The target is a bacterial DUF7716 domain-containing protein.

Target sequence: MIKFIGIKNLIDSKENLSDYGFIYTLRNDDVETREGLLKCTFLLPENENDELLIESNKDYKNWLESPTFTDVVNNYMENHSDAATHSLINAVLHYWNHDDFLD

Starting nanobody, numbered sequentially along the chain: EVQLVESGGGVVQPGRSLRLSCAASGFTSGNTEQHWVRQAPGKGLEWIGNIEPDGTTNYNPSLKSLVTISRDDSTNTLYLQMNSLRAEDTAIYYCARYDELRPGVSPLYWGKGTLVTVSS

Structure prediction before any mutation:
């Protein structure tokens, strides 16, 4: 399992994220605002033990699927060379709210 | 190379106590969050508890009266004390420990487990 504190660390690590499965957060983390995402704990299971550990604890919730997160970030970067972190966060929030990519 | 090695498992009689050890080596950071978990035959993982970097312990409420987690930082060893063992405590016991590669990025490593059999 890999733990990332804040969405910036998650974005910076996108090339190493799993091709399947969910990204998890703490149940009470705010995934609906920029300020919330900057403070979230993101958990990415790497094996069955990690997944079972997450499932045995009710303090976790699923968020985006890992490949979906990567696709959202990559799509925005393909349309915006030199994208700043705040713009990538806005692209993620747009997808979360609309199920559609921000171009 | 990062390693976690559990020891102290074996066959014990019901009502006895047992202390498990988990020796850590190759970690870049000291005093990271560490967990004990177990898996009974044919069941999923059950979280036992953890110890946080500051020494705070948290326990599964169903096990809290039976277990104590401690550590020895000088030997880089995590301990699980189990009391009043029952047949249902038969399981493979695993330790798991975060390393901190850099601020805000922490992988979790698992030991191979040690078998505890509670049998008369």

All structures and binding outcomes described here are computed predictions, not measurements.

## Design 1: Tyr98Trp

Tyr98, in the binder's CDR3 loop, rests against target Lys3. What does a larger aromatic ring do here?

Tyr98Trp is expected to help, and this design replaces the starting sequence as the reference, the best so far and the basis for further changes. Trp98 touches target Met1, Ile2, Lys3 and Leu43. This wider coverage probably outweighs a lost contact between binder Val105 and target Asn9.

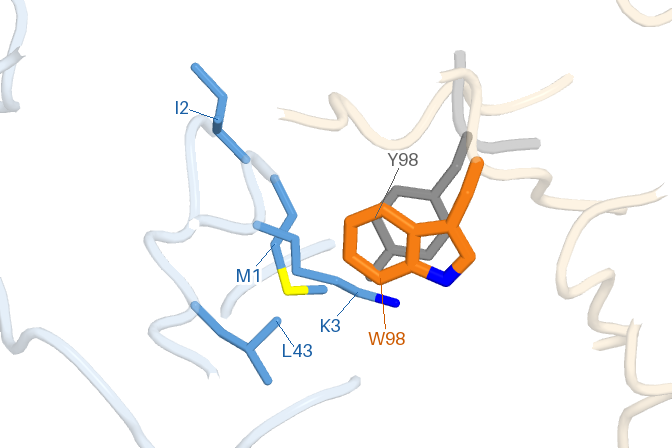
Tyr98Trp beside target Met1, Ile2, Lys3 and Leu43, with the old side chain gray, the new one orange and target residues blue. The close-ups each come from a single predicted structure, whose polar contacts are dashed; only those that persist from model to model count as bonds in the text.

## Design 2: Leu108Gly

In CDR3, Leu108 lies against target Met1, and their backbones share a hydrogen bond. What happens with glycine in its place?

The change is expected to hurt badly, so Leu108 stays. No reliable binding arrangement emerges. Glycine can still form backbone hydrogen bonds, so the likely costs are lost nonpolar packing and a floppier loop.

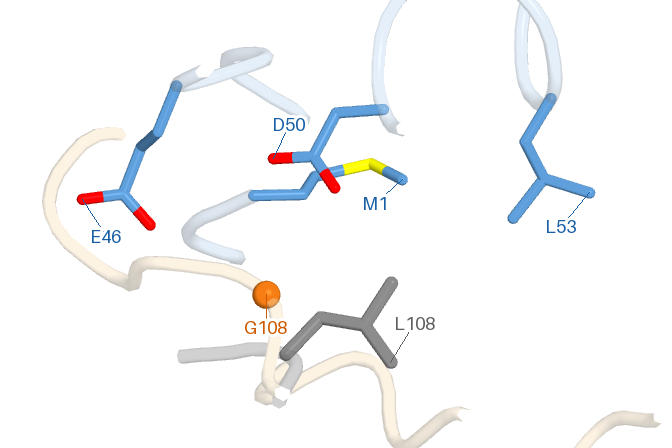
Leu108Gly laid onto the reference pose, with target Met1, Glu46, Asp50 and Leu53.

## Design 3: Gly104Leu

Gly104 in CDR3 makes a backbone hydrogen bond with target Ile5. How does the design fare with leucine here?

Gly104Leu is expected to hurt greatly and is dropped. The binder can no longer be placed with confidence. There may be no room for the side chain, or the loop may need a backbone shape that glycine adopts most easily.

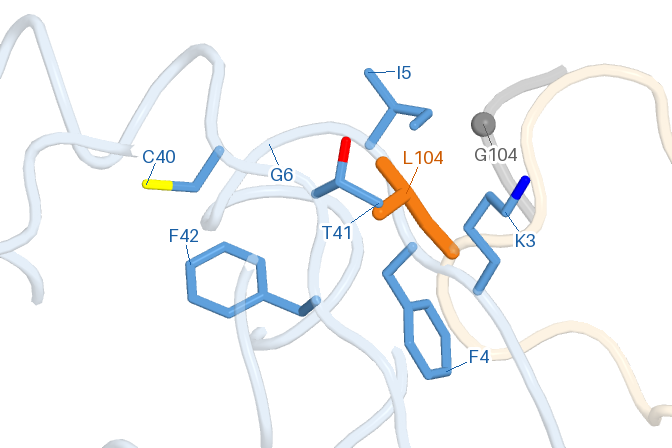
Gly104Leu overlaid on the reference pose, near target residues including Lys3, Phe4, Ile5 and Phe42.

## Design 4: Trp98Glu

Binder Trp98 covers target Met1, Ile2, Lys3 and Leu43. What comes of putting a negative charge beside that lysine?

A large loss in predicted binding follows, and the reference keeps Trp98. The model finds no convincing complex. This patch probably suits a broad ring better than a carboxylate, which is costly to bury among nonpolar groups.

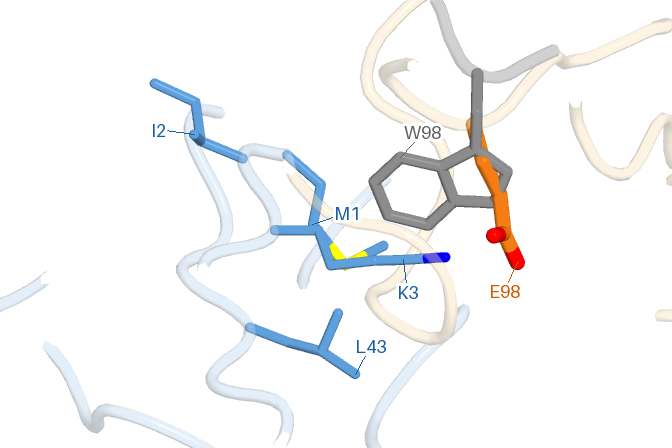
Trp98Glu placed on the reference pose, with target Met1, Ile2, Lys3 and Leu43.

## Design 5: Pro107Ala

Pro107 in CDR3 only grazes target Met1 and Ile2. Does alanine make a difference?

Pro107Ala is expected to help, and it joins Trp98 in the new reference. Ala107 makes equally light contact, but binder Val105 now meets target Asn9 and binder Ser106 settles against target Lys3. Removing proline's rigid ring may let these neighbors fit more closely.

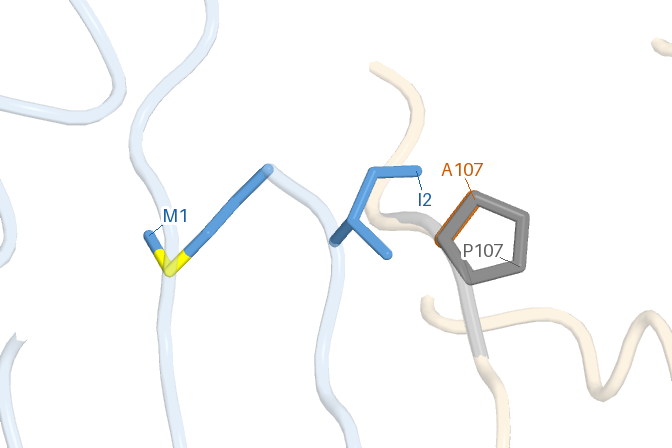
Pro107Ala next to target Met1 and Ile2.

## Design 6: Trp98Ala

In this reference, binder Trp98 contacts target Met1, Lys3 and Leu43. What is the effect of a small nonpolar side chain here?

Alanine is expected to hurt, so Trp98 remains. Ala98 has no consistent contact with the target, and binder Ser106 loses its packing against target Lys3. Binder Glu33 gains a salt bridge to that lysine, apparently too little to make up for the missing ring.

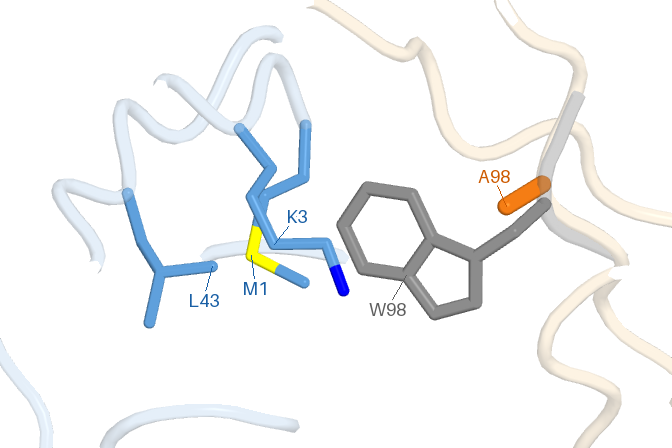
Trp98Ala with target Met1, Lys3 and Leu43.

## Design 7: Gly104Glu

Binder Gly104 pairs with the backbone of target Ile5. How does a charged residue do in its place?

Glutamate is expected to hurt severely and is not kept. The hydrogen bond disappears, and Glu104 only brushes target Lys3. Binder Arg102 loses a hydrogen bond to target Ser13, while binder Val105 and Ser106 lose their packing against target Asn9 and Lys3, respectively. These losses suggest that the whole stretch of loop shifts.

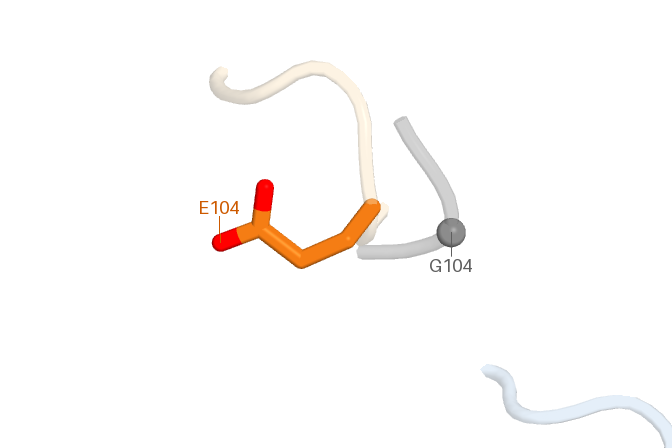
Gly104Glu with the old binder laid onto the new pose and no target residue near enough to draw.

## Design 8: Val105Tyr/Ser106Asn

In CDR3, Val105 touches target Phe4 and Asn9, while Ser106 lies against target Lys3 and bonds to its backbone. What if they become tyrosine and asparagine?

Together they are expected to hurt a great deal, leaving the reference unchanged. Tyr105 reaches target Ile2 and Phe4 but loses Asn9. Asn106 keeps serine's contacts, and binder Glu33 gains a salt bridge to target Lys3. Tyrosine may be too bulky, but the contacts do not explain so large a drop, and neither change is tested alone.

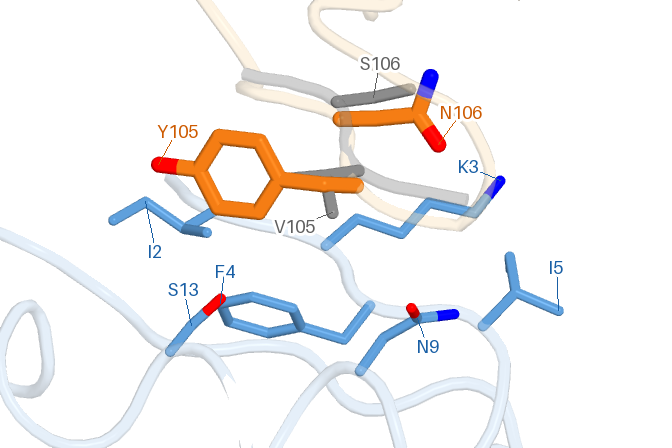
Val105Tyr/Ser106Asn among target residues including Ile2, Lys3, Phe4 and Asn9.

## Design 9: Gly104Val

What does valine, a compact nonpolar residue, do where binder Gly104 bonds to the backbone of target Ile5?

It is expected to hurt sharply, and glycine stays. The prediction gives no dependable pose. Valine branches close to the backbone, which could crowd the site or restrict the loop's shape.

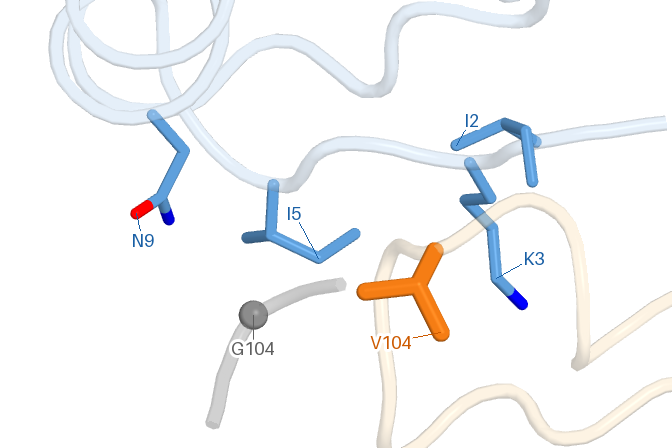
Gly104Val laid onto the reference pose, with target Ile2, Lys3, Ile5 and Asn9.

## Design 10: Leu101Phe/Gly104Ile

Leu101 in CDR3 makes only glancing contact with target Ile2, and binder Gly104 has its backbone bond to target Ile5. How do phenylalanine and isoleucine fare together?

The pair is expected to hurt badly, and neither change carries forward. There is no trustworthy complex to inspect. Earlier designs make the loss of glycine a plausible cause, but this one cannot separate the two effects.

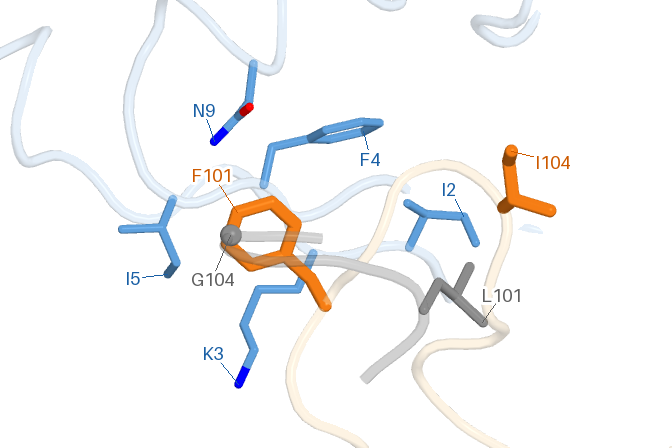
Leu101Phe/Gly104Ile overlaid on the reference pose, with target Ile2, Lys3, Phe4, Ile5 and Asn9.

## Design 11: Gly104Ile

With binder Leu101 left alone, what happens when isoleucine replaces Gly104, the backbone partner of target Ile5?

Gly104Ile by itself is expected to hurt greatly, so the reference stands. The binder's placement is again uncertain, probably because of crowding or backbone strain. This change is enough to account for a large loss in the previous design, while the effect of Leu101Phe remains unknown.

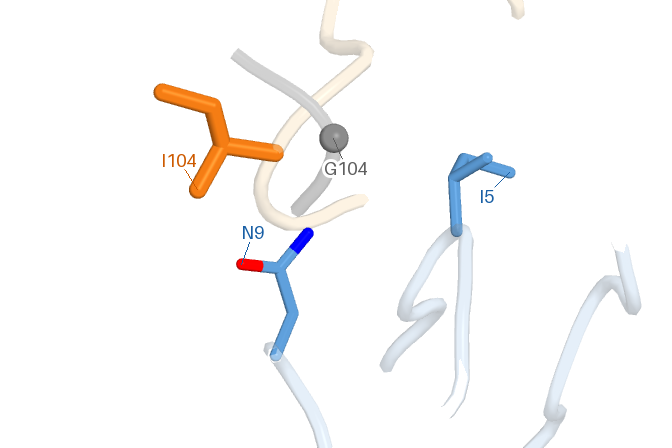
Gly104Ile beside target Ile5 and Asn9.

## Design 12: Ser106Arg/Leu108Lys

Binder Ser106 and Leu108 meet target Lys3 and Met1, respectively, each through packing and a backbone hydrogen bond. What do two positive charges do here?

They are expected to hurt severely, and both are set aside. No clear binding mode is predicted. Arginine may repel target Lys3, and lysine may be a poor substitute for leucine against target Met1, but either or both could be responsible.

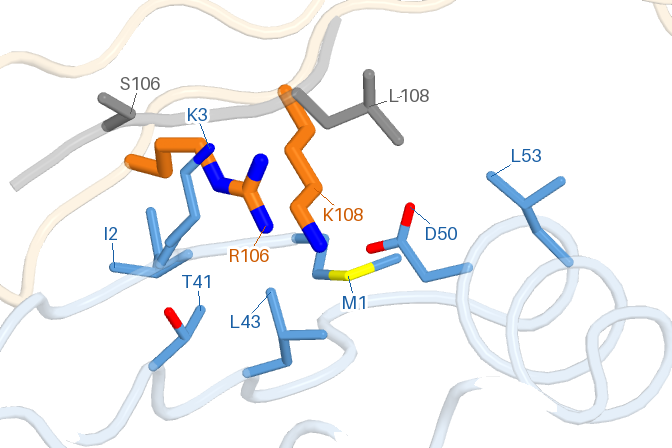
Ser106Arg/Leu108Lys placed on the reference pose, near target residues including Met1, Lys3, Asp50 and Leu53.

## Design 13: Trp98Tyr/Ser106Glu

Binder Trp98 sits against target Met1, Lys3 and Leu43, while binder Ser106 touches that lysine and bonds to its backbone. What if position 98 returns to tyrosine as 106 becomes glutamate?

This combination is expected to help and becomes the reference, with Ala107 retained. Tyr98 contacts target Met1 and Lys3 but not Leu43. Glu106 keeps serine's contacts and adds a salt bridge to target Lys3, and binder Glu33 gains one too. In the binder framework, Trp47 gains a backbone hydrogen bond to target Ser56 and contact with target Asn57.

Two acidic partners plausibly suit the positive lysine, though neither change can take the credit alone.

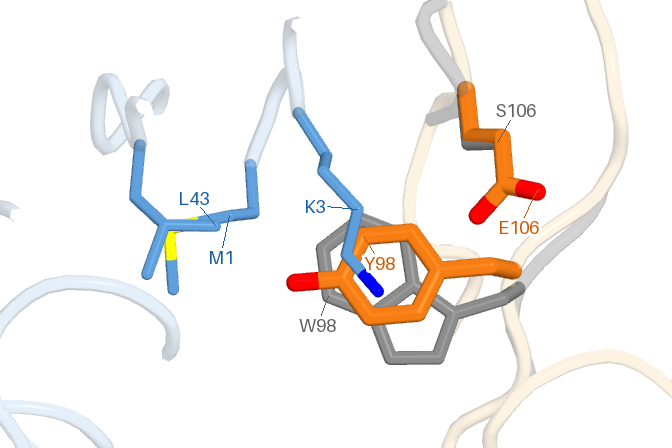
Trp98Tyr/Ser106Glu with target Met1, Lys3 and Leu43.

## Design 14: Glu106Trp

Binder Glu106 engages target Lys3 through packing, a backbone hydrogen bond and a salt bridge. How does tryptophan, whose ring can also attract a lysine, compare?

The swap is expected to hurt, so Glu106 stays. Trp106 preserves the packing and backbone bond but cannot form the salt bridge, which suggests that the charge pairing matters.

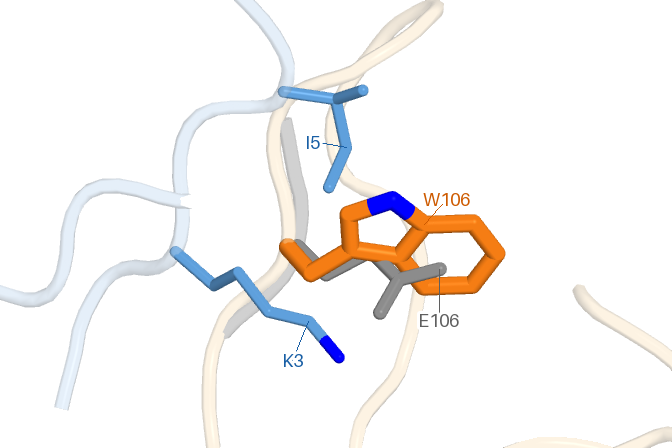
Glu106Trp beside target Lys3 and Ile5.

## Design 15: Glu33Arg

Glu33, in the binder's CDR1 loop, also forms a salt bridge with target Lys3. What does reversing its charge do?

Glu33Arg is expected to hurt a great deal and is discarded. Arg33 puts a positive charge near the lysine. Binder Trp47 loses its hydrogen bond and packing with target Ser56, and binder Tyr98 loses contact with target Met1. Repulsion in place of attraction probably unsettles the wider interface.

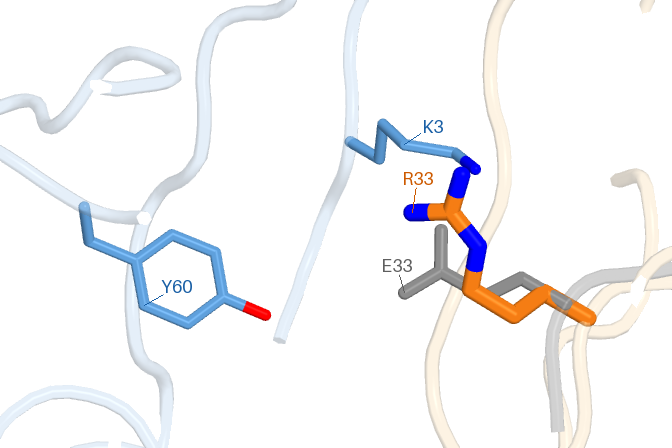
Glu33Arg with target Lys3 and Tyr60.

## Design 16: His35Val/Tyr98Gln

His35 in CDR1 lightly touches target Leu53 and Tyr60, while binder Tyr98 rests on target Met1 and Lys3. What happens with valine and glutamine in their places?

These changes are expected to hurt badly, and the reference holds. The model settles on no reliable pose. Losing the ring at 98 would fit the earlier results there, but His35Val may also contribute.

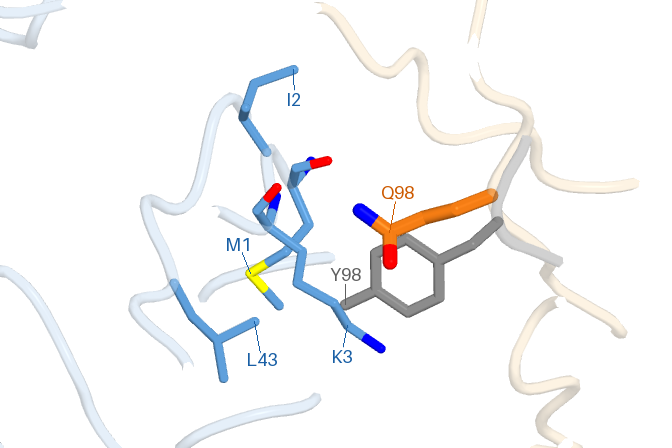
Tyr98Gln laid onto the reference pose, with target Met1, Ile2, Lys3 and Leu43.

## What the predictions favor

Design 13 ranks best overall, with predicted binding far better than that of the starting nanobody. Its net changes are Ser106Glu/Pro107Ala.

Final sequence: EVQLVESGGGVVQPGRSLRLSCAASGFTSGNTEQHWVRQAPGKGLEWIGNIEPDGTTNYNPSLKSLVTISRDDSTNTLYLQMNSLRAEDTAIYYCARYDELRPGVEALYWGKGTLVTVSS

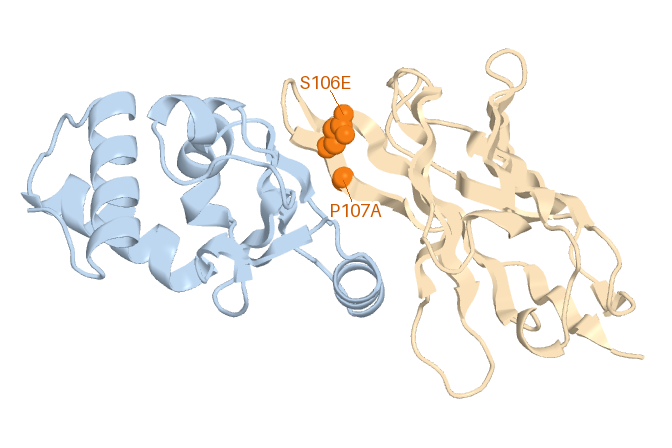
The whole final complex, with the target pale blue, the binder pale orange and side chains that differ from the start as orange spheres.

The predictions favor a CDR3 that runs along the target's first residues, with binder positions 104, 106 and 108 making backbone hydrogen bonds to target Ile5, Lys3 and Met1. Glycine is strongly preferred at 104, and alanine does better than proline at 107. The best design also keeps nonpolar Val105 against target Phe4 and Asn9, Leu108 against target Met1, and Arg102 hydrogen-bonded to target Ser13.

Around target Lys3, the favored arrangement is glutamate at binder positions 33 and 106 with an aromatic ring at 98. Tryptophan beats tyrosine in the starting background, but it is untested at 98 alongside Glu106.

Binder framework residues Leu45, Trp47 and Trp110 supply large hydrophobic side chains along the mostly helical target stretch from Asn49 to Asn57. They are never varied, so their importance is inferred from contacts alone.

The predictions argue against adding a side chain at binder position 104, removing the one at 108, putting a small or acidic residue at 98, or bringing positive charge close to target Lys3.